The target was a HicB-like antitoxin domain-containing protein from Endozoicomonas.

Target sequence: MLFKIGIEPPEDRETAYGLIIPALCNGKYTTVSAADTFEDIVPMARDAALTIMEEMALDGELDLFTIAEKNRQDYRDDPEYDDFPEWAYVDIDLDSVKGRQKRINISLSDFLIARIDEKVRTDGHYRDRSDFLAKSAFQQLMETGQQSGL

Starting minibinder: SDFAEGARQQIKLLIKSEEAQRRALEFLADVFAAAEEVRTEEEVEEWAANFRKALAKFMKTLR

Folding the sequences together gives this model.
């Protein structure tokens, strides 16, 4: 998943890069980090993102759909993030927060399988049958209320 | 409050050094002492935004 990372450069050699991940900030979670060097920005951002998303998953509050929507927002004009003059895109592998993938055998009706495969073929949101099933199961298990983004 | 407990938990998750955690928790105690007057939902949201900014700046001071 592609994340937007807000970056505040060091003020002097005794301070680090400040990092923030707005998609992973809400009333319960705050996702900030720091990097001592330029080369540490991406590793530190990835570590912070995975650490917080793992906690969200353990708490039953990991909503990857909402996180993906927040990653599409523009934060450069947001007064909350005006201390972060630099923004970067970081691709983060979410396999660890989804758990280890296991091959399982399931039985579905031929009609349902055909409908899933057609949706995967025509809708760019799904990579394959397994991805459709995983996303659908997450949505059903999470309270996905479309009530306002307050 | 729920914000204070959430903030403490996030510090423990993001900061691995015990000394850095201790300094961060002392920082939070000072911030939350100043926030005792927060009463409304809007004040809570504004405080949370300011808290994120302050924590981000504090994190830059940790080696």
């Amino acid at each position: 998943m592609l994340f937007k990372i807000g970056i505040e450069p060091p003020e002097d050699r005794e301070t680090a890069y400040g990092l923030i991940i707005p998609a992973l900030c809400n009333g319960k979670y705050t996702t900030v980090s720091a990097a001592d060097t330029f080369e540490d920005i991406v590793p530190m951002a990835r570590d912070a993102a995975l650490t917080i998303m793992e906690e969200m998953a353990l708490d039953g509050e990991l909503d990857l759909f909402t996180i993906a929507e927040k990653n599409r927002q523009d934060y450069r004009d947001d007064p909350e993030y005006d201390d972060f003059p630099e923004w970067a895109y970081v691709d983060i592998d979410l396999d660890s927060v989804k758990g280890r993938q296991k091959r399982i055998n399931i039985s579905l009706s031929d009609f349902l399988i055909a409908r899933i495969d057609e949706k995967v073929r025509t809708d760019g949101h799904y990579r394959d049958r397994s991805d459709f099933l995983a996303k659908s199961a997450f949505q059903q298990l999470m309270e996905t209320g479309q009530q306002s983004g307050l | 409050s729920d914000f204070a407990e959430g903030a403490r938990q996030q510090i423990k998750l993001l900061i691995k050094s015990e000394e850095a955690q201790r300094r961060a928790l002392e920082f939070l105690a000072d911030v939350f002492a100043a926030a005792e007057e927060v009463r409304t939902e809007e004040e809570v949201e504004e405080w949370a935004a300011n808290f994120r900014k302050a924590l981000a700046k504090f994190m830059k001071t940790l080696r």

All structures and binding outcomes here were computed from models of the complex, not measured.

## Round 1: A48F

The first mutation replaced Ala48, in the binder's third helix, with phenylalanine. The starting design had no reliable pose from which to read contacts. The A48F variant was predicted to be a far stronger binder and became the baseline. Phe48 only grazed target Gly27, too little to explain so large a gain.

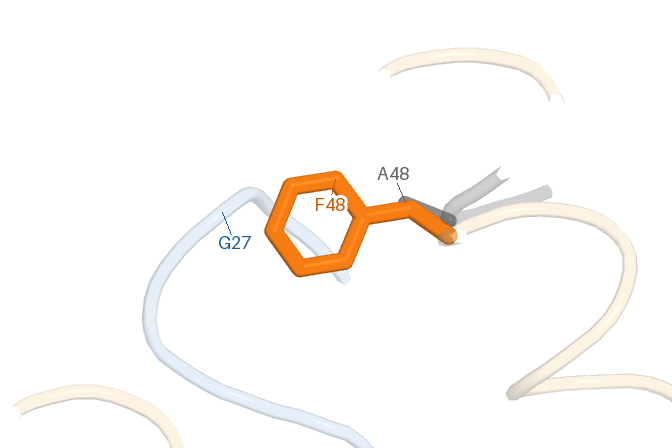
A48F beside target Gly27, with the old side chain gray, the new one orange and target residues blue. In every panel, a dashed line is a polar contact in that particular model; the text counts only contacts that most of the models share.

## Round 2: L14I

Binder Leu14, in helix 1, rested against target Ala48, Thr51 and Ile52. Changing it to isoleucine seemed to hurt predicted binding, so leucine stayed. Ile14 reached only target Ile52, although binder Gln9 gained a hydrogen bond to target Glu55. Isoleucine branches closer to the backbone and probably covered this helical patch less well.

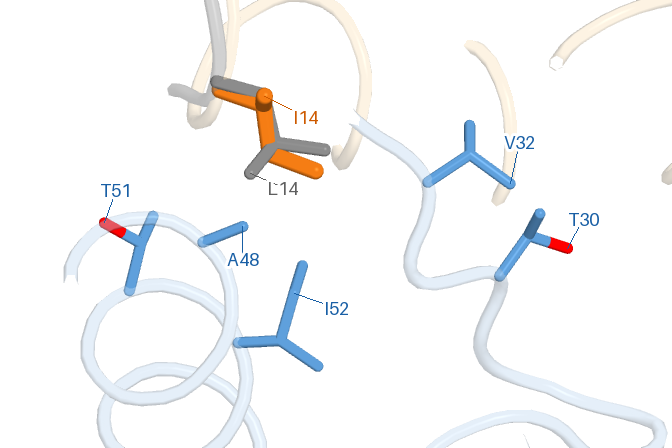
L14I with target Ala48, Thr51 and Ile52.

## Round 3: L14W/A49R

Tryptophan replaced the same leucine, and arginine replaced binder Ala49, which lay against target Glu80. Modelled association was strongly disfavored relative to the baseline. No dependable pose remained. Tryptophan may have been too bulky for the patch, but its effect could not be separated from arginine's.

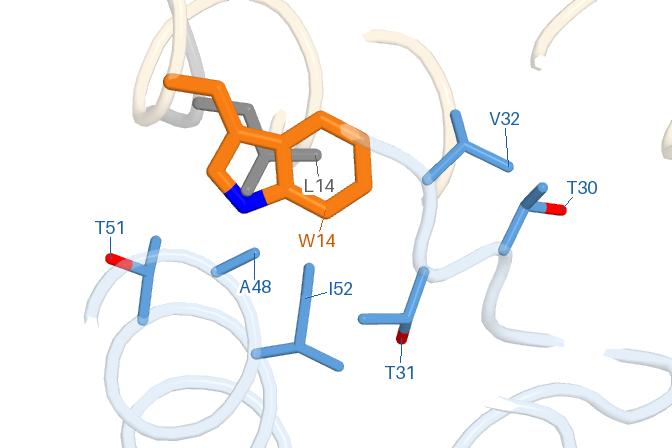
L14W laid onto the earlier design's pose, near target Ala48, Thr51 and Ile52.

## Round 4: K60Y

Tyrosine replaced binder Lys60 in helix 3. The lysine formed a salt bridge with target Glu8, lay along Thr15 through Gly18, and hydrogen-bonded to the backbone of Pro9, while its own backbone bonded to that of target Ala16.

The prediction read as a probable large loss in affinity. The binder could no longer be placed reliably, plausibly because a neutral ring could not replace a positive charge between a carboxylate and a backbone carbonyl.

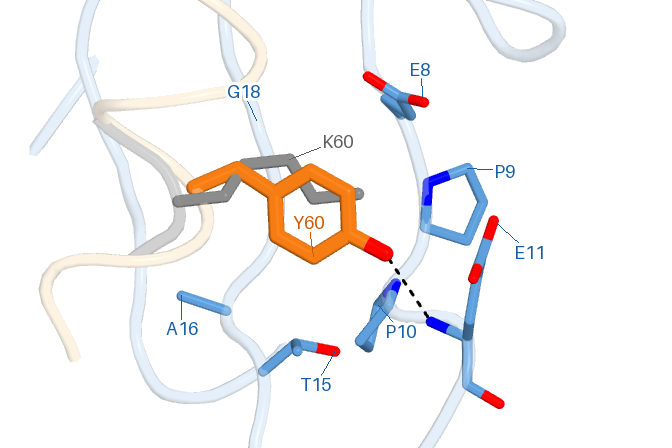
K60Y with target Glu8, Pro9 and Ala16.

## Round 5: A56V/K60F

Binder Ala56, which touched target Phe84, became valine, and Lys60, the partner of target Glu8, became phenylalanine. This variant was computed to bind far less tightly than the baseline. Its pose was uncertain. Losing the charge at position 60 could have sufficed, so little could be concluded about valine.

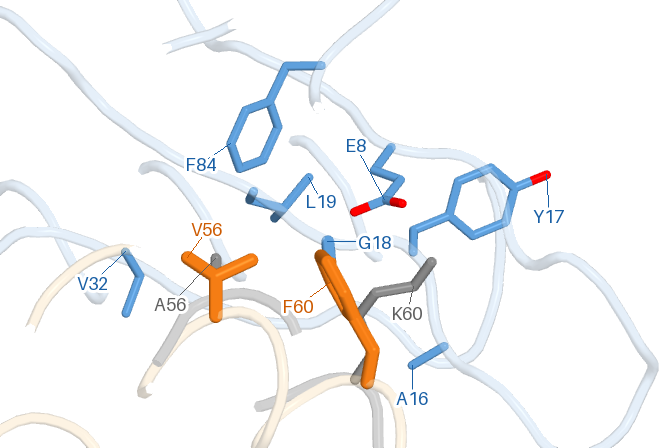
A56V/K60F with target Glu8, Gly18, Val32 and Phe84.

## Round 6: E45R/K60R

Arginine replaced both binder Glu45, which had no lasting target contact, and the salt-bridging Lys60. The variant was expected to bind more tightly than the baseline, and both mutations were carried forward.

Arg60 kept the bridge to target Glu8, and its side chain hydrogen-bonded to the target backbone at Ala16 as well as Pro9. Arg45 merely brushed target Gly27. Binder Phe48 and Ala56 gained contact with target Lys28 and Val32, respectively, while binder Phe3 left target Gly27 and Lys28, and binder Gln10 left target Ile52. Arginine's broader hydrogen bonding at position 60 was a plausible cause, though neither mutation was tested alone.

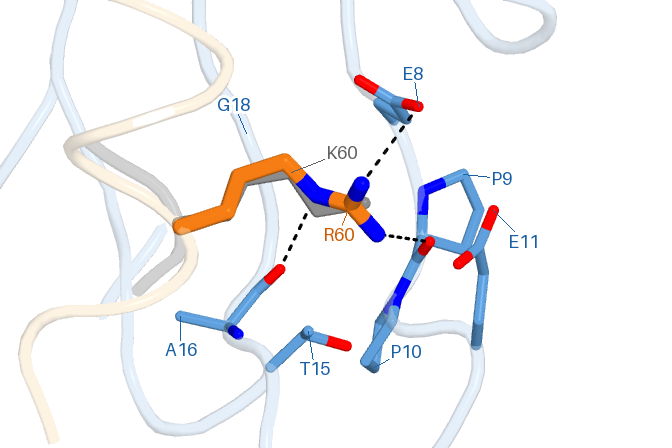
K60R with target Glu8, Pro9, Glu11 and Ala16.

## Round 7: R45T/A49Y

Binder Arg45, just touching target Gly27, became threonine, and binder Ala49, against target Glu80, became tyrosine. Predicted binding was essentially no different from the baseline, which was retained. Thr45 made no persistent contact, Tyr49 still met target Glu80, and binder Lys53 gained a salt bridge to target Asp83. Both positions appeared tolerant, unless opposing effects cancelled.

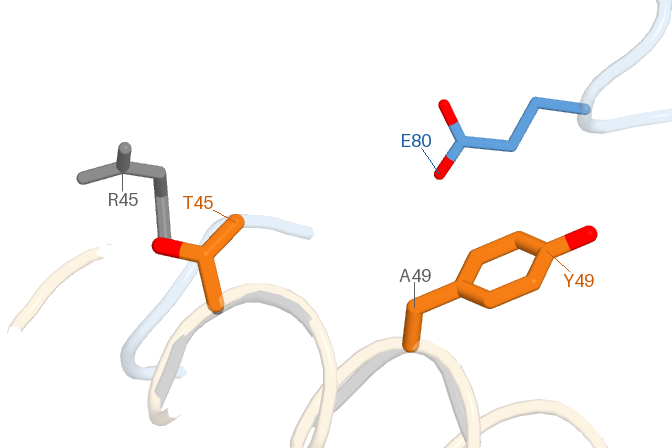
R45T/A49Y near target Glu80, with the old binder laid onto the new pose.

## Round 8: I15V/E19D

These mutations shortened binder Ile15, in a loop, and Glu19, in helix 2, neither of which consistently touched the target. The pair seemed to hurt predicted binding badly. The new residues also stayed off the target. Binder Met59 lost target Val32 and binder Arg63 lost its bridge to target Asp36, while binder Arg60 gained target Thr15. Local contacts offered no explanation; a change in the binder's own packing or helix stability was possible.

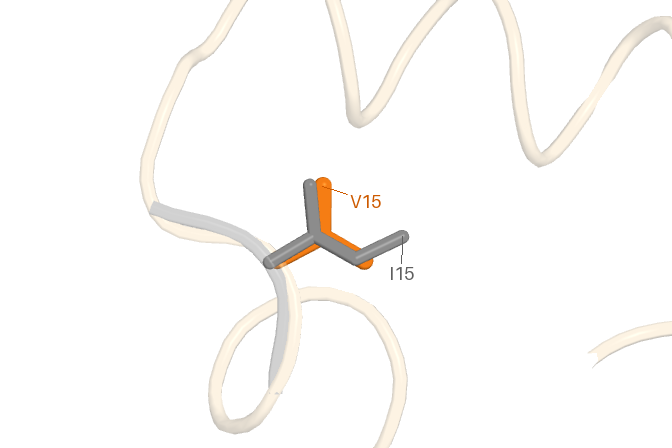
I15V, with no target residue close enough to draw.

## Round 9: Q10M/R52V

Methionine replaced binder Gln10, which leaned on target Tyr29 and hydrogen-bonded to the backbone of Lys28 and Thr30. Valine replaced binder Arg52, which lay against target Ile20 and Cys25, bonded to the backbone of Asn26 and formed a salt bridge with Glu80.

Computed association was heavily disfavored relative to the baseline, and no clear pose emerged. Neither new side chain could hydrogen-bond to the target's loop, so either might have been responsible.

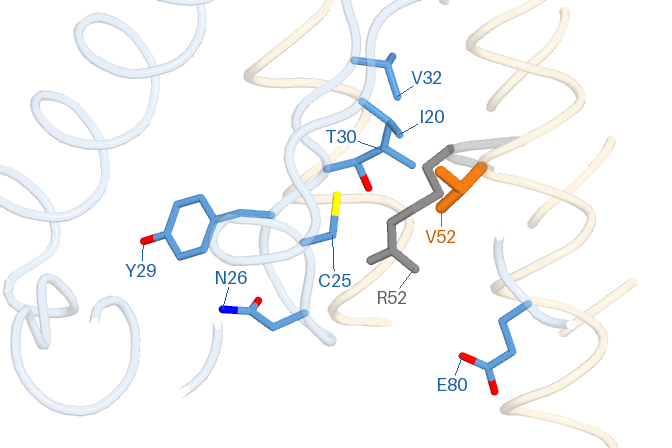
R52V with target Ile20, Cys25, Asn26 and Glu80.

## Round 10: F51H/K53Y

Binder Phe51, against target Thr30, became histidine. Binder Lys53, which skimmed target Pro79, Glu80, Asp82 and Asp83, became tyrosine. The model pointed to a probable large loss in affinity, with no settled pose. Poorer hydrophobic packing or the removal of a positive charge near an acidic loop could have contributed.

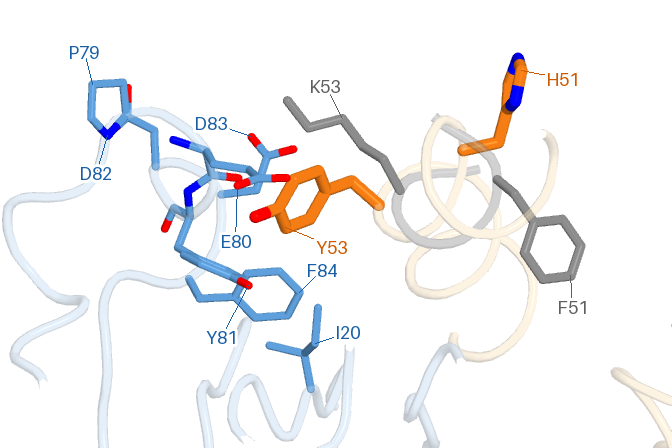
F51H/K53Y with target Pro79, Glu80, Asp82 and Asp83.

## Round 11: R52E/R63K

Binder Arg52, paired with target Glu80, became glutamate, and the binder's terminal Arg63, paired with target Asp36, became lysine. The variant was predicted to bind much less tightly than the baseline. It could not be positioned with confidence. Since lysine preserved its site's charge, repulsion between Glu52 and target Glu80 was the likelier cause.

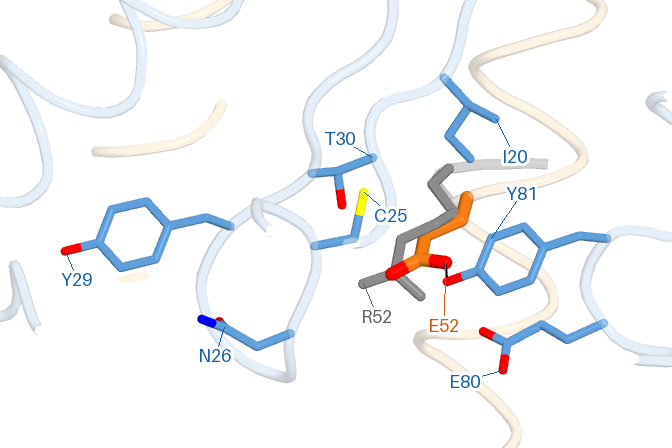
R52E with target Ile20, Asn26 and Glu80.

## Round 12: R52V

Here valine alone replaced binder Arg52, which spanned target Ile20, Cys25, Asn26 and Glu80. The variant was expected to bind far more weakly than the baseline, and again lacked a reliable pose. This mutation was therefore sufficient for a loss like that in round 9. The site apparently needed arginine's reach, charge or hydrogen bonding.

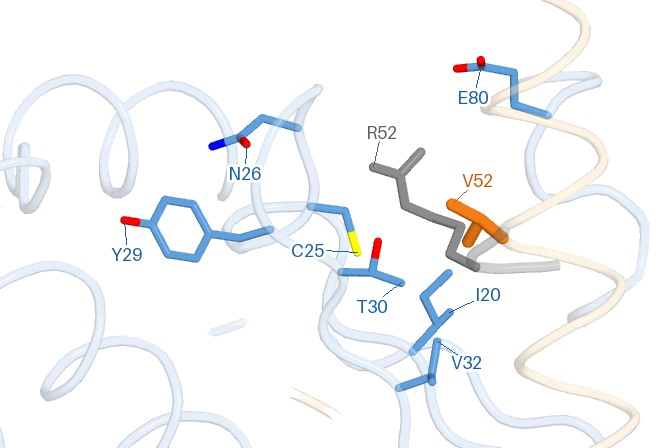
R52V with target Cys25, Asn26, Tyr29 and Glu80.

## Round 13: R60Y/R63Y

Tyrosines replaced binder Arg60 and Arg63, which formed salt bridges with target Glu8 and Asp36. The variant was modelled as a far weaker binder than the baseline. Tyr60 hydrogen-bonded to target Glu8 and lay along Ala16 through Gly18, while Tyr63 touched target Ala34, Asp36 and Met44. Both salt bridges were gone, and aromatic packing seemingly could not compensate.

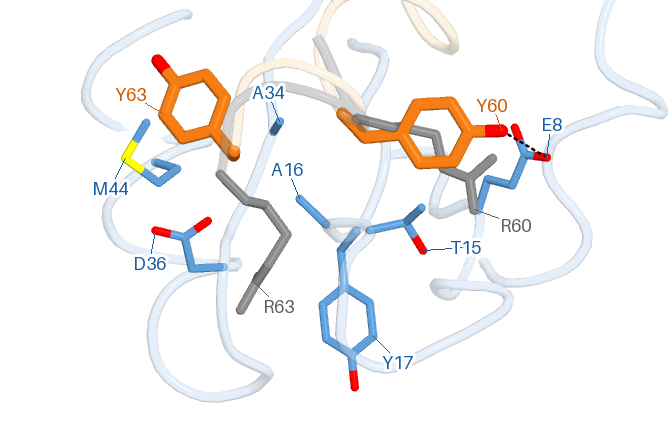
R60Y/R63Y with target Glu8, Ala16, Asp36 and Met44.

## Round 14: L14G/Q21R

Glycine replaced binder Leu14, then resting on target Ala48 and Ile52, and arginine replaced binder Gln21, which had no regular target contact. The combination seemed to hurt predicted binding severely and left the pose unresolved. Glycine probably removed hydrophobic packing and loosened helix 1, although Q21R could also have mattered.

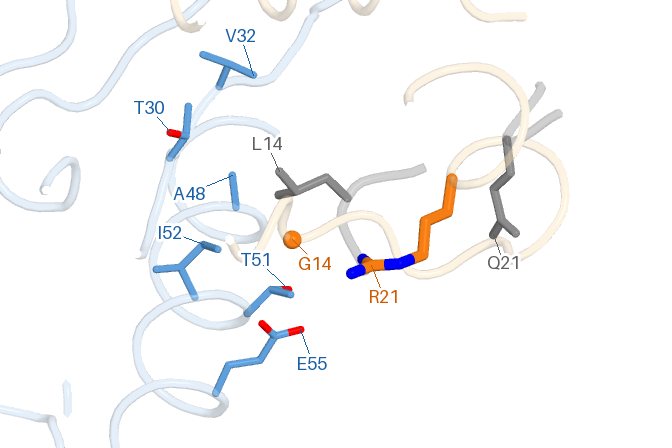
L14G/Q21R with target Ala48, Thr51 and Ile52.

## Round 15: K16E/L55F

Binder Lys16, a loop residue grazing target Asp47, became glutamate, and binder Leu55, against target Val32, became phenylalanine. Predicted association was disfavored relative to the baseline.

Glu16 made no stable contact, while Phe55 stayed on target Val32. Binder Gln10 and Phe48 lost interactions with target Lys28, and binder Met59 left Val32, although binder Lys53 and Arg60 picked up target Pro79 and Thr15. The larger ring may have displaced its neighbors, or target Asp47 may have repelled the glutamate.

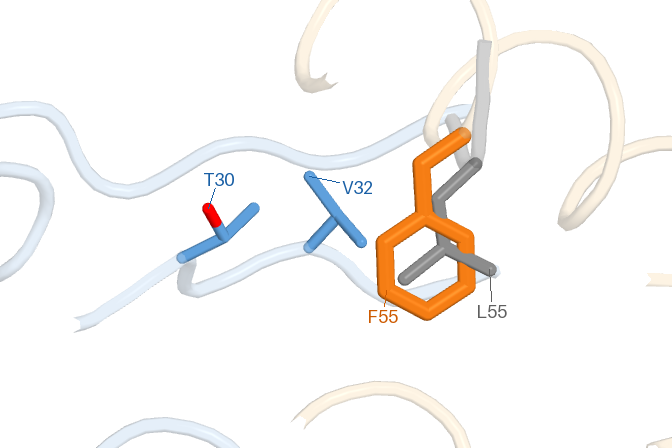
L55F with target Thr30 and Val32.

## Round 16: V44Q/A56V

In helix 3, binder Val44, barely reaching target Gly27, became glutamine, and binder Ala56, against target Val32, became valine. The prediction was a probable gain in affinity, and this variant became the baseline.

Gln44 hydrogen-bonded to the backbone of target Gly27, Val56 nestled against target Gly18, Val32 and Phe84, and binder Gln10 regained target Ile52. Both the added hydrogen bond and the fuller hydrophobic packing may have helped.

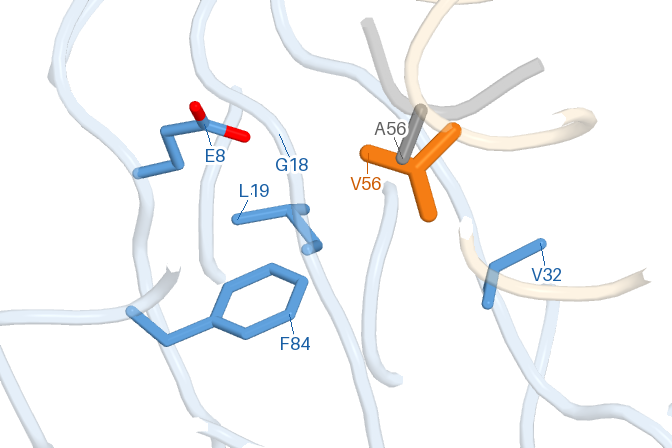
A56V with target Gly18, Val32 and Phe84.

## Round 17: Q44M

Methionine replaced binder Gln44, the hydrogen-bond partner of target Gly27. The variant was computed to bind less tightly than the baseline, so glutamine stayed. Met44 found no steady partner. Binder Gln10 lost target Lys28 and Ile52, and binder Leu14 lost target Ala48, while binder Lys53 and Arg63 gained contact with target Asp83 and Asp36. Because methionine is similar in size, glutamine's amide probably mattered.

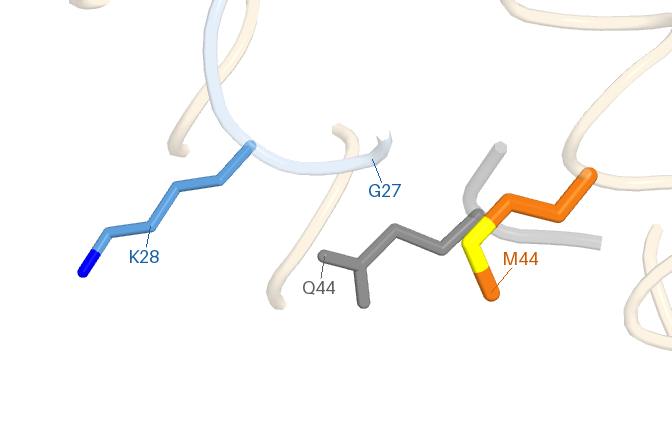
Q44M with target Gly27 and Lys28.

## What the predictions favored

The best design carried V44Q/E45R/A48F/A56V/K60R and was predicted to bind far better than the start.

Final sequence: SDFAEGARQQIKLLIKSEEAQRRALEFLADVFAAAEEVRTEEEQREWFANFRKALVKFMRTLR

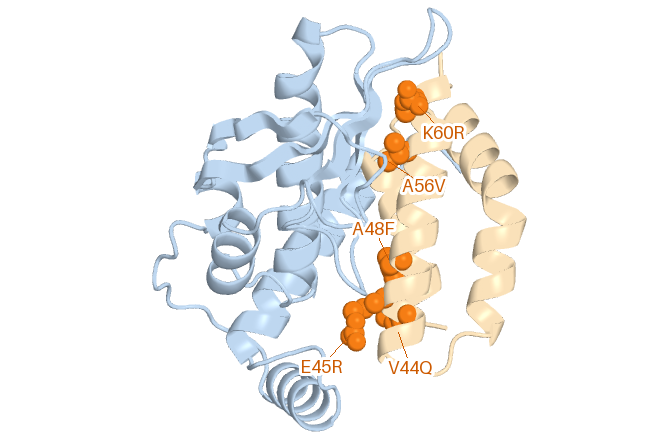
The final complex, with the target pale blue, the binder pale orange and side chains that differ from the start as orange spheres.

The predictions favored long, positive side chains at binder positions 52 and 60, where arginine combined salt bridges with hydrogen bonds to the target backbone. In the final model, Arg52 paired with target Glu80, and Arg60 with target Glu8 and Glu11. Glutamines at binder positions 10 and 44 bonded to the backbone of the target's Gly27 to Thr30 loop, which binder Phe48 and Phe51 covered with their rings.

Medium-sized hydrophobic residues supplied most of the remaining interface. Binder Leu13 and Leu14 lay on the target helix around Thr51 and Ile52, while binder Leu55, Val56 and Met59 gathered around target Val32.

The predictions argued against aromatics at binder position 60, short or acidic residues at 52, methionine at 44 and departures from leucine at 14. Even conservative mutations outside the interface could not be assumed harmless.